Target, an acyltransferase from Campylobacter hyointestinalis: MKWGGVTIGDNFFMGTNSALCGNRGSITIGNNVMIASNCVLRPDNHSIDDTTRPMNTCGCSVGSIIIEDDVWIASNCVILKDVVLKKGSVVAAGAVVNKTFDEYSVIGGVPAKLIKKRK

Starting nanobody, numbered sequentially along the chain: QVQLVESGGGVVQPGRSLRLSCAASGSIDSIFDMGWYRQAPGKQRELVASILVDYDYINYADSVKGRFTISRDNSKNTMYLQMNSLKPEDTAVYYCYADIVQRNSSGRKYLRTYWGQGTQVTVSS

Computed backbone of the complex, before any changes:
Amino acid sequence: MKWGGVTIGDNFFMGTNSALCGNRGSITIGNNVMIASNCVLRPDNHSIDDTTRPMNTCGCSVGSIIIEDDVWIASNCVILKDVVLKKGSVVAAGAVVNKTFDEYSVIGGVPAKLIKKRK
Amino acid sequence: QVQLVESGGGVVQPGRSLRLSCAASGSIDSIFDMGWYRQAPGKQRELVASILVDYDYINYADSVKGRFTISRDNSKNTMYLQMNSLKPEDTAVYYCYADIVQRNSSGRKYLRTYWGQGTQVTVSS
Repeated sequence: MKWGGVTIGDNFFMGTNSALCGNRGSITIGNNVMIASNCVLRPDNHSIDDTTRPMNTCGCSVGSIIIEDDVWIASNCVILKDVVLKKGSVVAAGAVVNKTFDEYSVIGGVPAKLIKKRK
Repeated sequence: QVQLVESGGGVVQPGRSLRLSCAASGSIDSIFDMGWYRQAPGKQRELVASILVDYDYINYADSVKGRFTISRDNSKNTMYLQMNSLKPEDTAVYYCYADIVQRNSSGRKYLRTYWGQGTQVTVSS
């Protein structure tokens, strides 16, 4: 399934008020991914260099977000440009994820850090 | 279908303690995580404390570390927030939340976030 730069595998769930912002970048989501409410996946950054117009209308650096299989994301998380949430990752509520961690990692915080590896 | 019922808020003097509780009831397969947010007037809602249930991970906001303790009872459907050494800056509406695994009519699992109605905590002399 594909629209607006977003590709989604099988058995995907996303909670209310969550957003996949694929209009200026790509988001690829694998199988058996669950995203809770109020999460934002944003594969781009707004430019702040041009002061002649609102930042939300400026050119963005674009990239990708990849959510591999069997990833669960708790509520109120932000996933930023060029992050790969590798297979089996768990993201704690309120996290801002700005880098990639190994498979089967439990991550959380602002910015997100490794909490532990799953067993 | 799922209800979160909060209790324990109130008005206290600085340096005192309060204990909030949040009970989850209804059609619950399991609880993925639960915890507390708070919102002071004119401010954004912020995470206070959370538990990732099956991973034994508890997260606290920096502003409450060492003063607040989140815990669950043996039933695993009720959590508590023990708030010690309260400061005027802790004044806010406190909301419990839970990300809960449920099943639809065909038995397929899904993850849904529920919020309590909020309970006021006021710390003032």

All structures and binding effects here are computed predictions that only experiments could confirm.

## Positions 55 and 99

How does swapping the binder's Y to I at position 55 and D to N at position 99 change binding?

Prediction: It erodes binding, so the starting design stays. In CDR2, Y55 rests against target V90, V106 and R118, while D99 in CDR3 hydrogen-bonds to target S75. The candidate cannot be placed reliably, and either swap could be responsible.

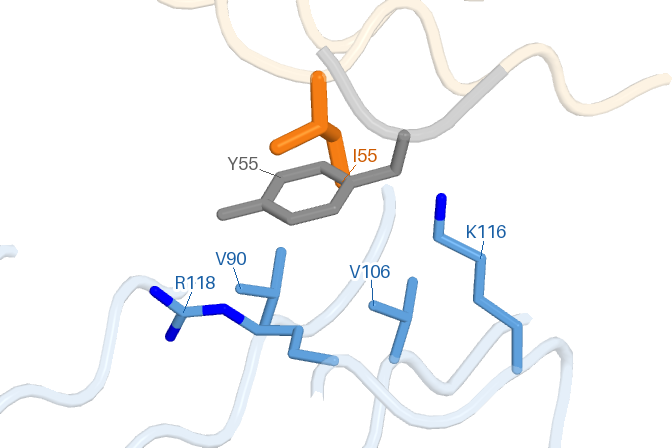
Y to I at position 55 near target V90, V106, K116 and R118, with the old side chain gray, the new one orange and target residues blue. In every panel, a dashed line is a polar contact in that particular model; the text counts only contacts that most of the models share.

## Positions 97 and 99

With Y to T at position 97 and D to S at position 99, does the nanobody bind better or worse?

Prediction: Worse; modelled binding drops. These CDR3 residues originally meet target A93 and S75, respectively. Shorter side chains may fail to reach them, though the new arrangement is uncertain.

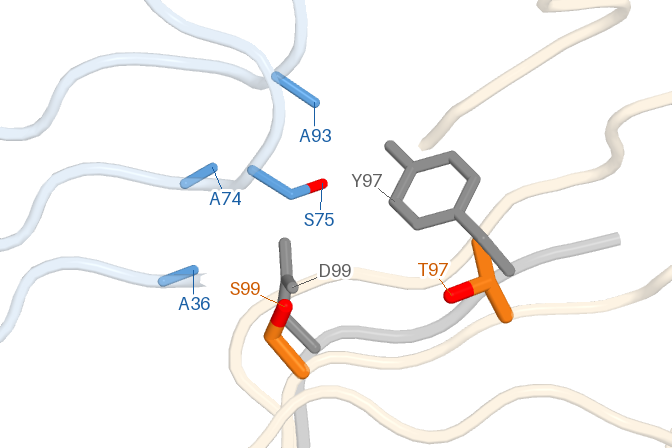
Y to T at position 97 and D to S at position 99, with target A36, A74, S75 and A93.

## Position 32

Would ordering F to V at position 32 give me a better binder?

Prediction: No, a weaker one is expected. The CDR1 ring of F32 lies against target W72, A74 and V90. No dependable pose emerges with valine, which is probably too small to cover this hydrophobic patch.

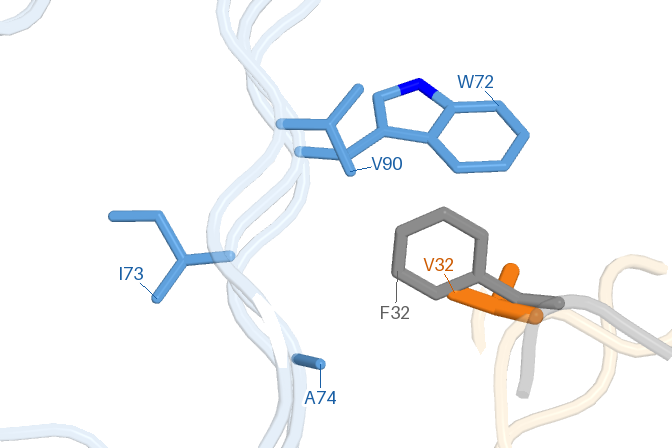
F to V at position 32, with target W72, I73, A74 and V90.

## Positions 34 and 102

What do M to V at position 34 and Q to Y at position 102 do to binding?

Prediction: They boost computed binding greatly, and this becomes the best design so far. Neither position, in CDR1 and CDR3 respectively, keeps steady contact with the target before or after. Elsewhere, binder F32 gains contact with target I73, while binder T113 loses its packing and backbone hydrogen bond with target S37. The loops may settle differently, but the contacts explain neither the size of the gain nor which swap supplies it.

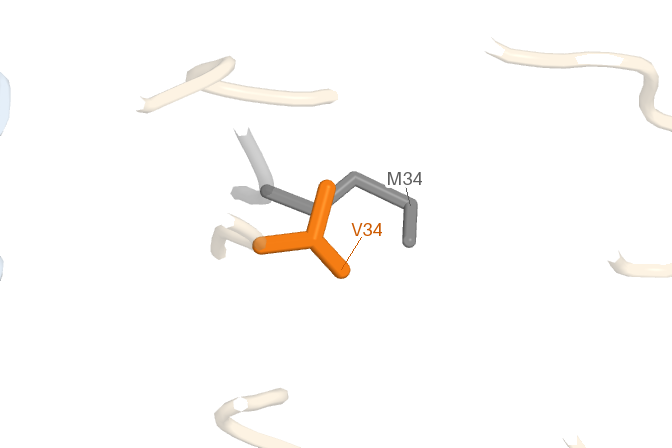
M to V at binder position 34, with no target residue near enough to draw.

## Position 33

I'm considering D to N at position 33. Does it bind better or worse than the best design so far?

Prediction: Far worse; modelled binding drops sharply. D33 in CDR1 sits against target A74, and the candidate has no trustworthy placement. Asparagine is nearly the same size, which suggests that aspartate's charge or hydrogen-bonding pattern matters.

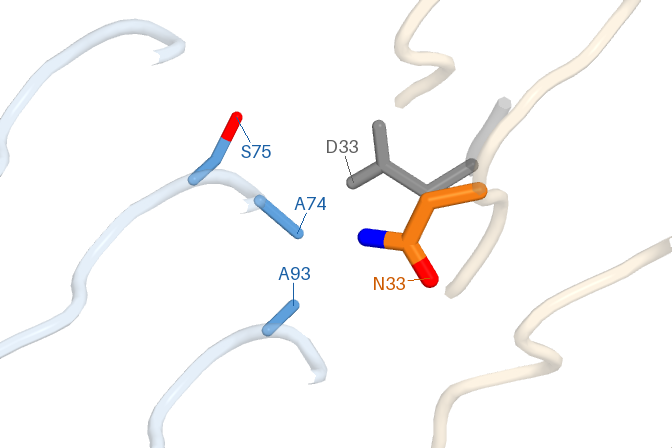
D to N at position 33, with target A74, S75 and A93.

## Positions 104 and 106

Would N to D at position 104 and S to Y at position 106 give me a better binder?

Prediction: No, a roughly equivalent one is expected, and neither swap is kept. Both CDR3 positions lack lasting target contacts before and after, which probably explains why the added charge and bulk matter little.

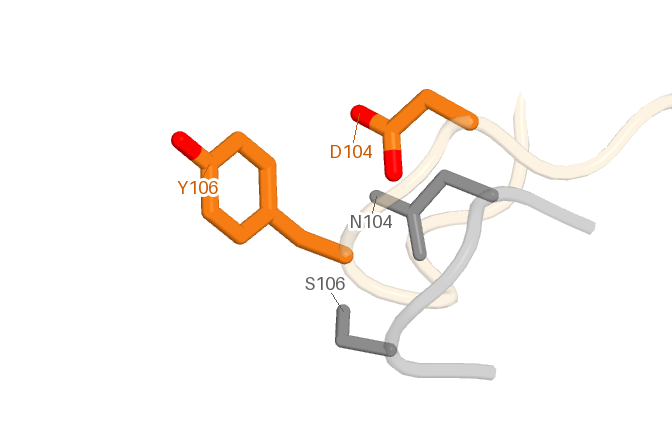
N to D at position 104 and S to Y at position 106, with no target residue near enough to draw.

## Positions 33 and 113

How does binding respond when D to N at position 33 comes with T to S at position 113?

Prediction: It weakens, and the pair is dropped. N33 still meets target A74, but binder F32 loses target I73. In CDR3, T113 only grazes target S37, and serine grazes both A36 and S37. The loss is milder than with the position 33 swap alone, for reasons the contacts leave unclear.

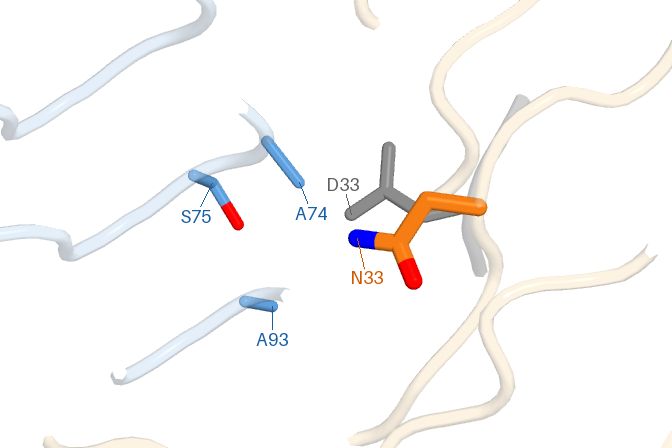
D to N at position 33 in this candidate, with target A74, S75 and A93.

## Positions 33 and 50

Is binding better or worse with D to R at position 33 and S to N at position 50?

Prediction: Much worse; computed binding falls steeply. Beforehand, D33 contacts target A74 and S50 in CDR2 brushes target A93; afterward, the pose is unresolved. A long, positive arginine may fit poorly beside these small residues, though the other swap could contribute.

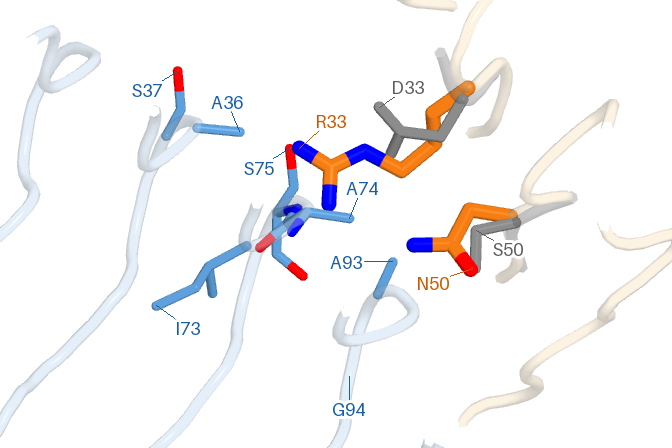
D to R at position 33 and S to N at position 50, laid onto the earlier pose, with target residues including A74, S75 and A93.

## Position 99

Would ordering D to L at position 99 improve on what I have?

Prediction: No, it gives a poorer binder in the model. D99 hydrogen-bonds to target S75, whereas leucine only skims A36 and S75. Its nonpolar side chain cannot accept a hydrogen bond, a likely reason for the loss.

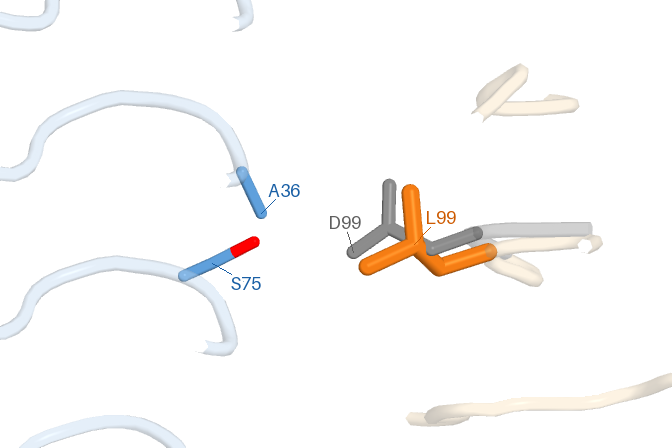
D to L at position 99, with target A36 and S75.

## Positions 57 and 99

What happens to binding with Y to K at position 57 and D to N at position 99?

Prediction: It erodes severely. Y57 in CDR2 covers target A92, G108 and I115, and D99 bonds to target S75. The new contacts cannot be established. Charged lysine seems a poor substitute for a ring on this nonpolar surface, but neither swap is tested alone.

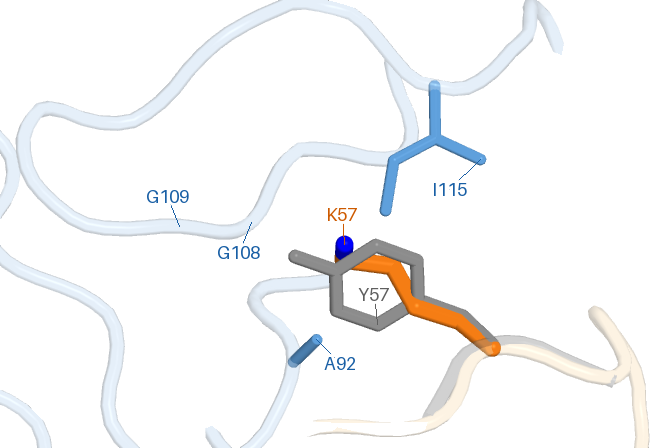
Y to K at position 57, laid onto the earlier pose, with target A92, G108, G109 and I115.

## Positions 55 and 59

I'm weighing Y to L at position 55 with N to L at position 59. Is binding better or worse?

Prediction: Far worse; expected binding plunges. Y55 contacts target V90, V106, K116 and R118 and hydrogen-bonds to R118. N59, also in CDR2, bonds to the backbone of target A93. Leucine side chains can form neither bond, which may contribute, although the candidate's pose is too uncertain to tell.

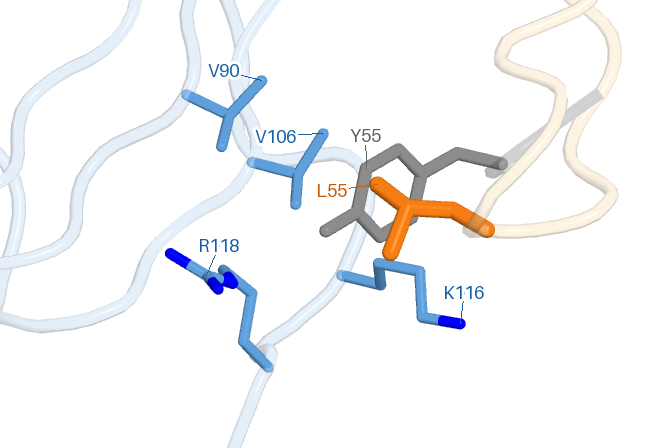
Y to L at position 55, with target V90, V106, K116 and R118.

## Position 59

Would N to Y at position 59 give me a better binder than I have now?

Prediction: Yes, a stronger one is expected, and the swap is carried forward. The hydrogen bond to target A93 gives way to packing against target G94, while binder L111 loses target A36. Glycine leaves its backbone accessible to a flat ring, which may outweigh those losses.

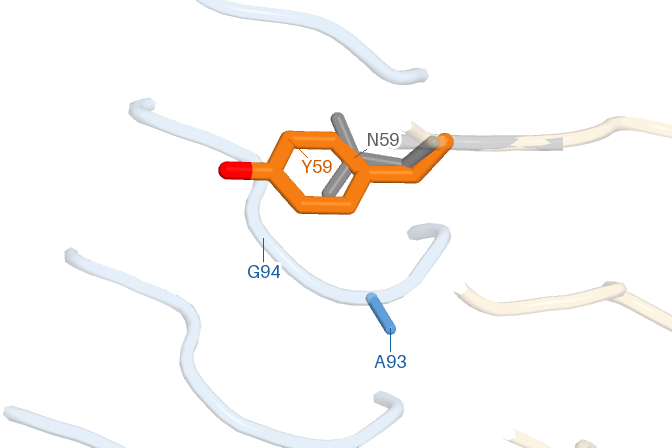
N to Y at position 59, with target A93 and G94.

## Positions 29, 30 and 113

How do D to S at position 29, S to R at position 30 and T to A at position 113 change binding?

Prediction: They boost modelled binding, and all three join the best design so far. In CDR1, R30 reaches target W72, where serine had no stable contact, and position 29 remains unengaged. A113 grazes target S37 as threonine did, and binder L111 regains target A36. Arginine often pairs well with tryptophan's ring, but no single swap can be credited.

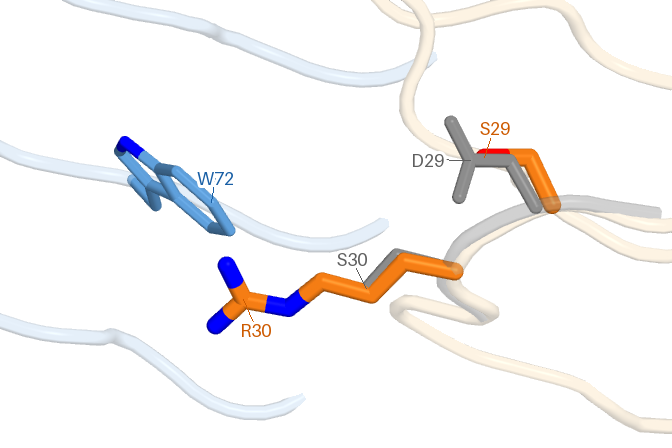
S to R at position 30 and D to S at position 29, with target W72.

## Position 55

I'm deciding whether to order Y to N at position 55. Does this candidate hold the target more or less tightly than the best design so far?

Prediction: Much less tightly; computed binding drops heavily. Tyrosine spans target V90, V106, K116 and R118 and hydrogen-bonds to R118. Asparagine retains only a glancing contact with K116, suggesting that polarity cannot replace the ring's surface and reach.

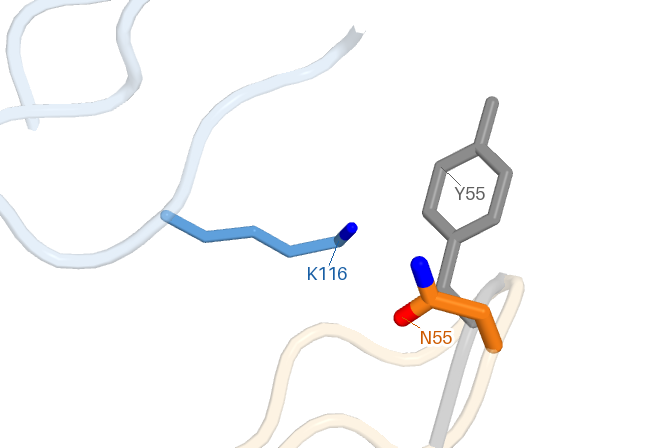
Y to N at position 55, with the old binder laid onto the new pose beside target K116.

## Positions 110 and 111

Would ordering Y to H at position 110 and L to I at position 111 get me a better binder?

Prediction: No, a weaker one in the model. In CDR3, histidine preserves tyrosine's contact with target F13. Isoleucine keeps leucine's contacts with target F13 and M34 but loses A36. Either the smaller ring or the altered branching could loosen the fit.

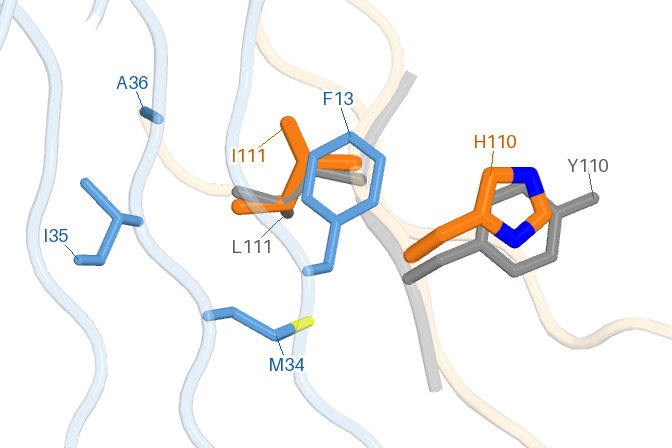
Y to H at position 110 and L to I at position 111, with target F13, M34, I35 and A36.

## Position 52

What does L to W at position 52 do to binding?

Prediction: It erodes modelled binding badly. L52 in CDR2 nestles against target V90 and A92. With tryptophan, no convincing pose appears, plausibly because its double ring is too large for the space.

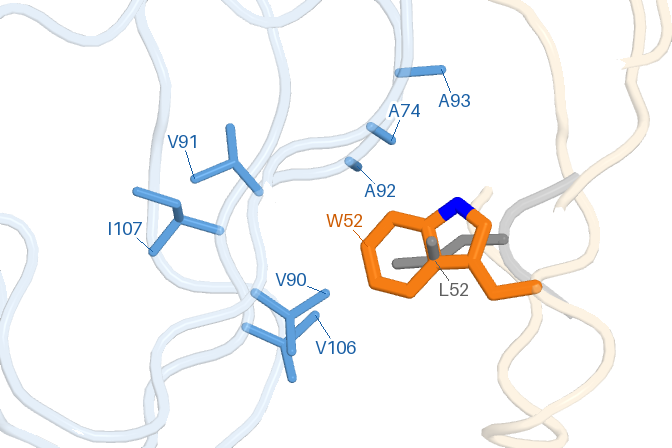
L to W at position 52, with target residues including A74, V90, A92 and V106.

## What does this target want from a binder?

The best design overall carries S29, R30, V34, Y59, Y102 and A113. It is predicted to bind far better than the start, with a confidently modelled interface.

Final sequence: QVQLVESGGGVVQPGRSLRLSCAASGSISRIFDVGWYRQAPGKQRELVASILVDYDYIYYADSVKGRFTISRDNSKNTMYLQMNSLKPEDTAVYYCYADIVYRNSSGRKYLRAYWGQGTQVTVSS

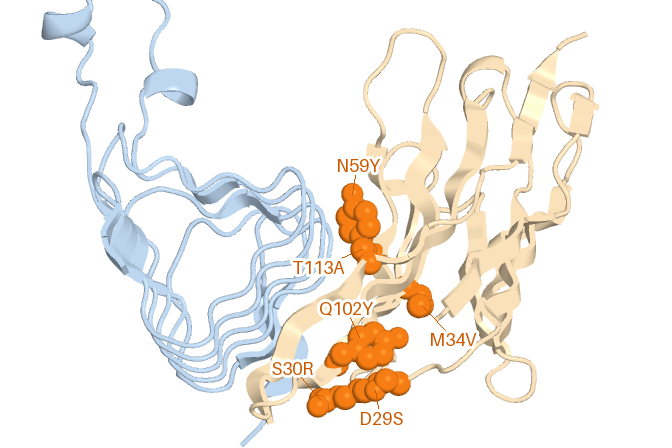
The final complex, with the target pale blue, the binder pale orange and side chains that differ from the start as orange spheres.

The predictions favor aromatic side chains over the target's nonpolar patches: binder F32 against target W72, I73, A74 and V90; binder Y57 against target A92, G108 and I115; and binder Y59 against target G94. At binder position 55, tyrosine both covers target V90 and V106 and hydrogen-bonds to target R118. Leucine suits binder position 52, while binder Y110 and L111 together cover target F13, M34 and A36.

They also favor aspartate at binder positions 33, beside target A74, and 99, bonded to target S75. Binder V34 and Y102 are supported only as a pair, and S29, R30 and A113 only as a group, with R30 reaching target W72.

The changes to avoid, on these predictions, are shrinking the interface rings, putting a bulky ring at position 52 and replacing either aspartate. Altering binder positions 104 and 106 appears to offer little.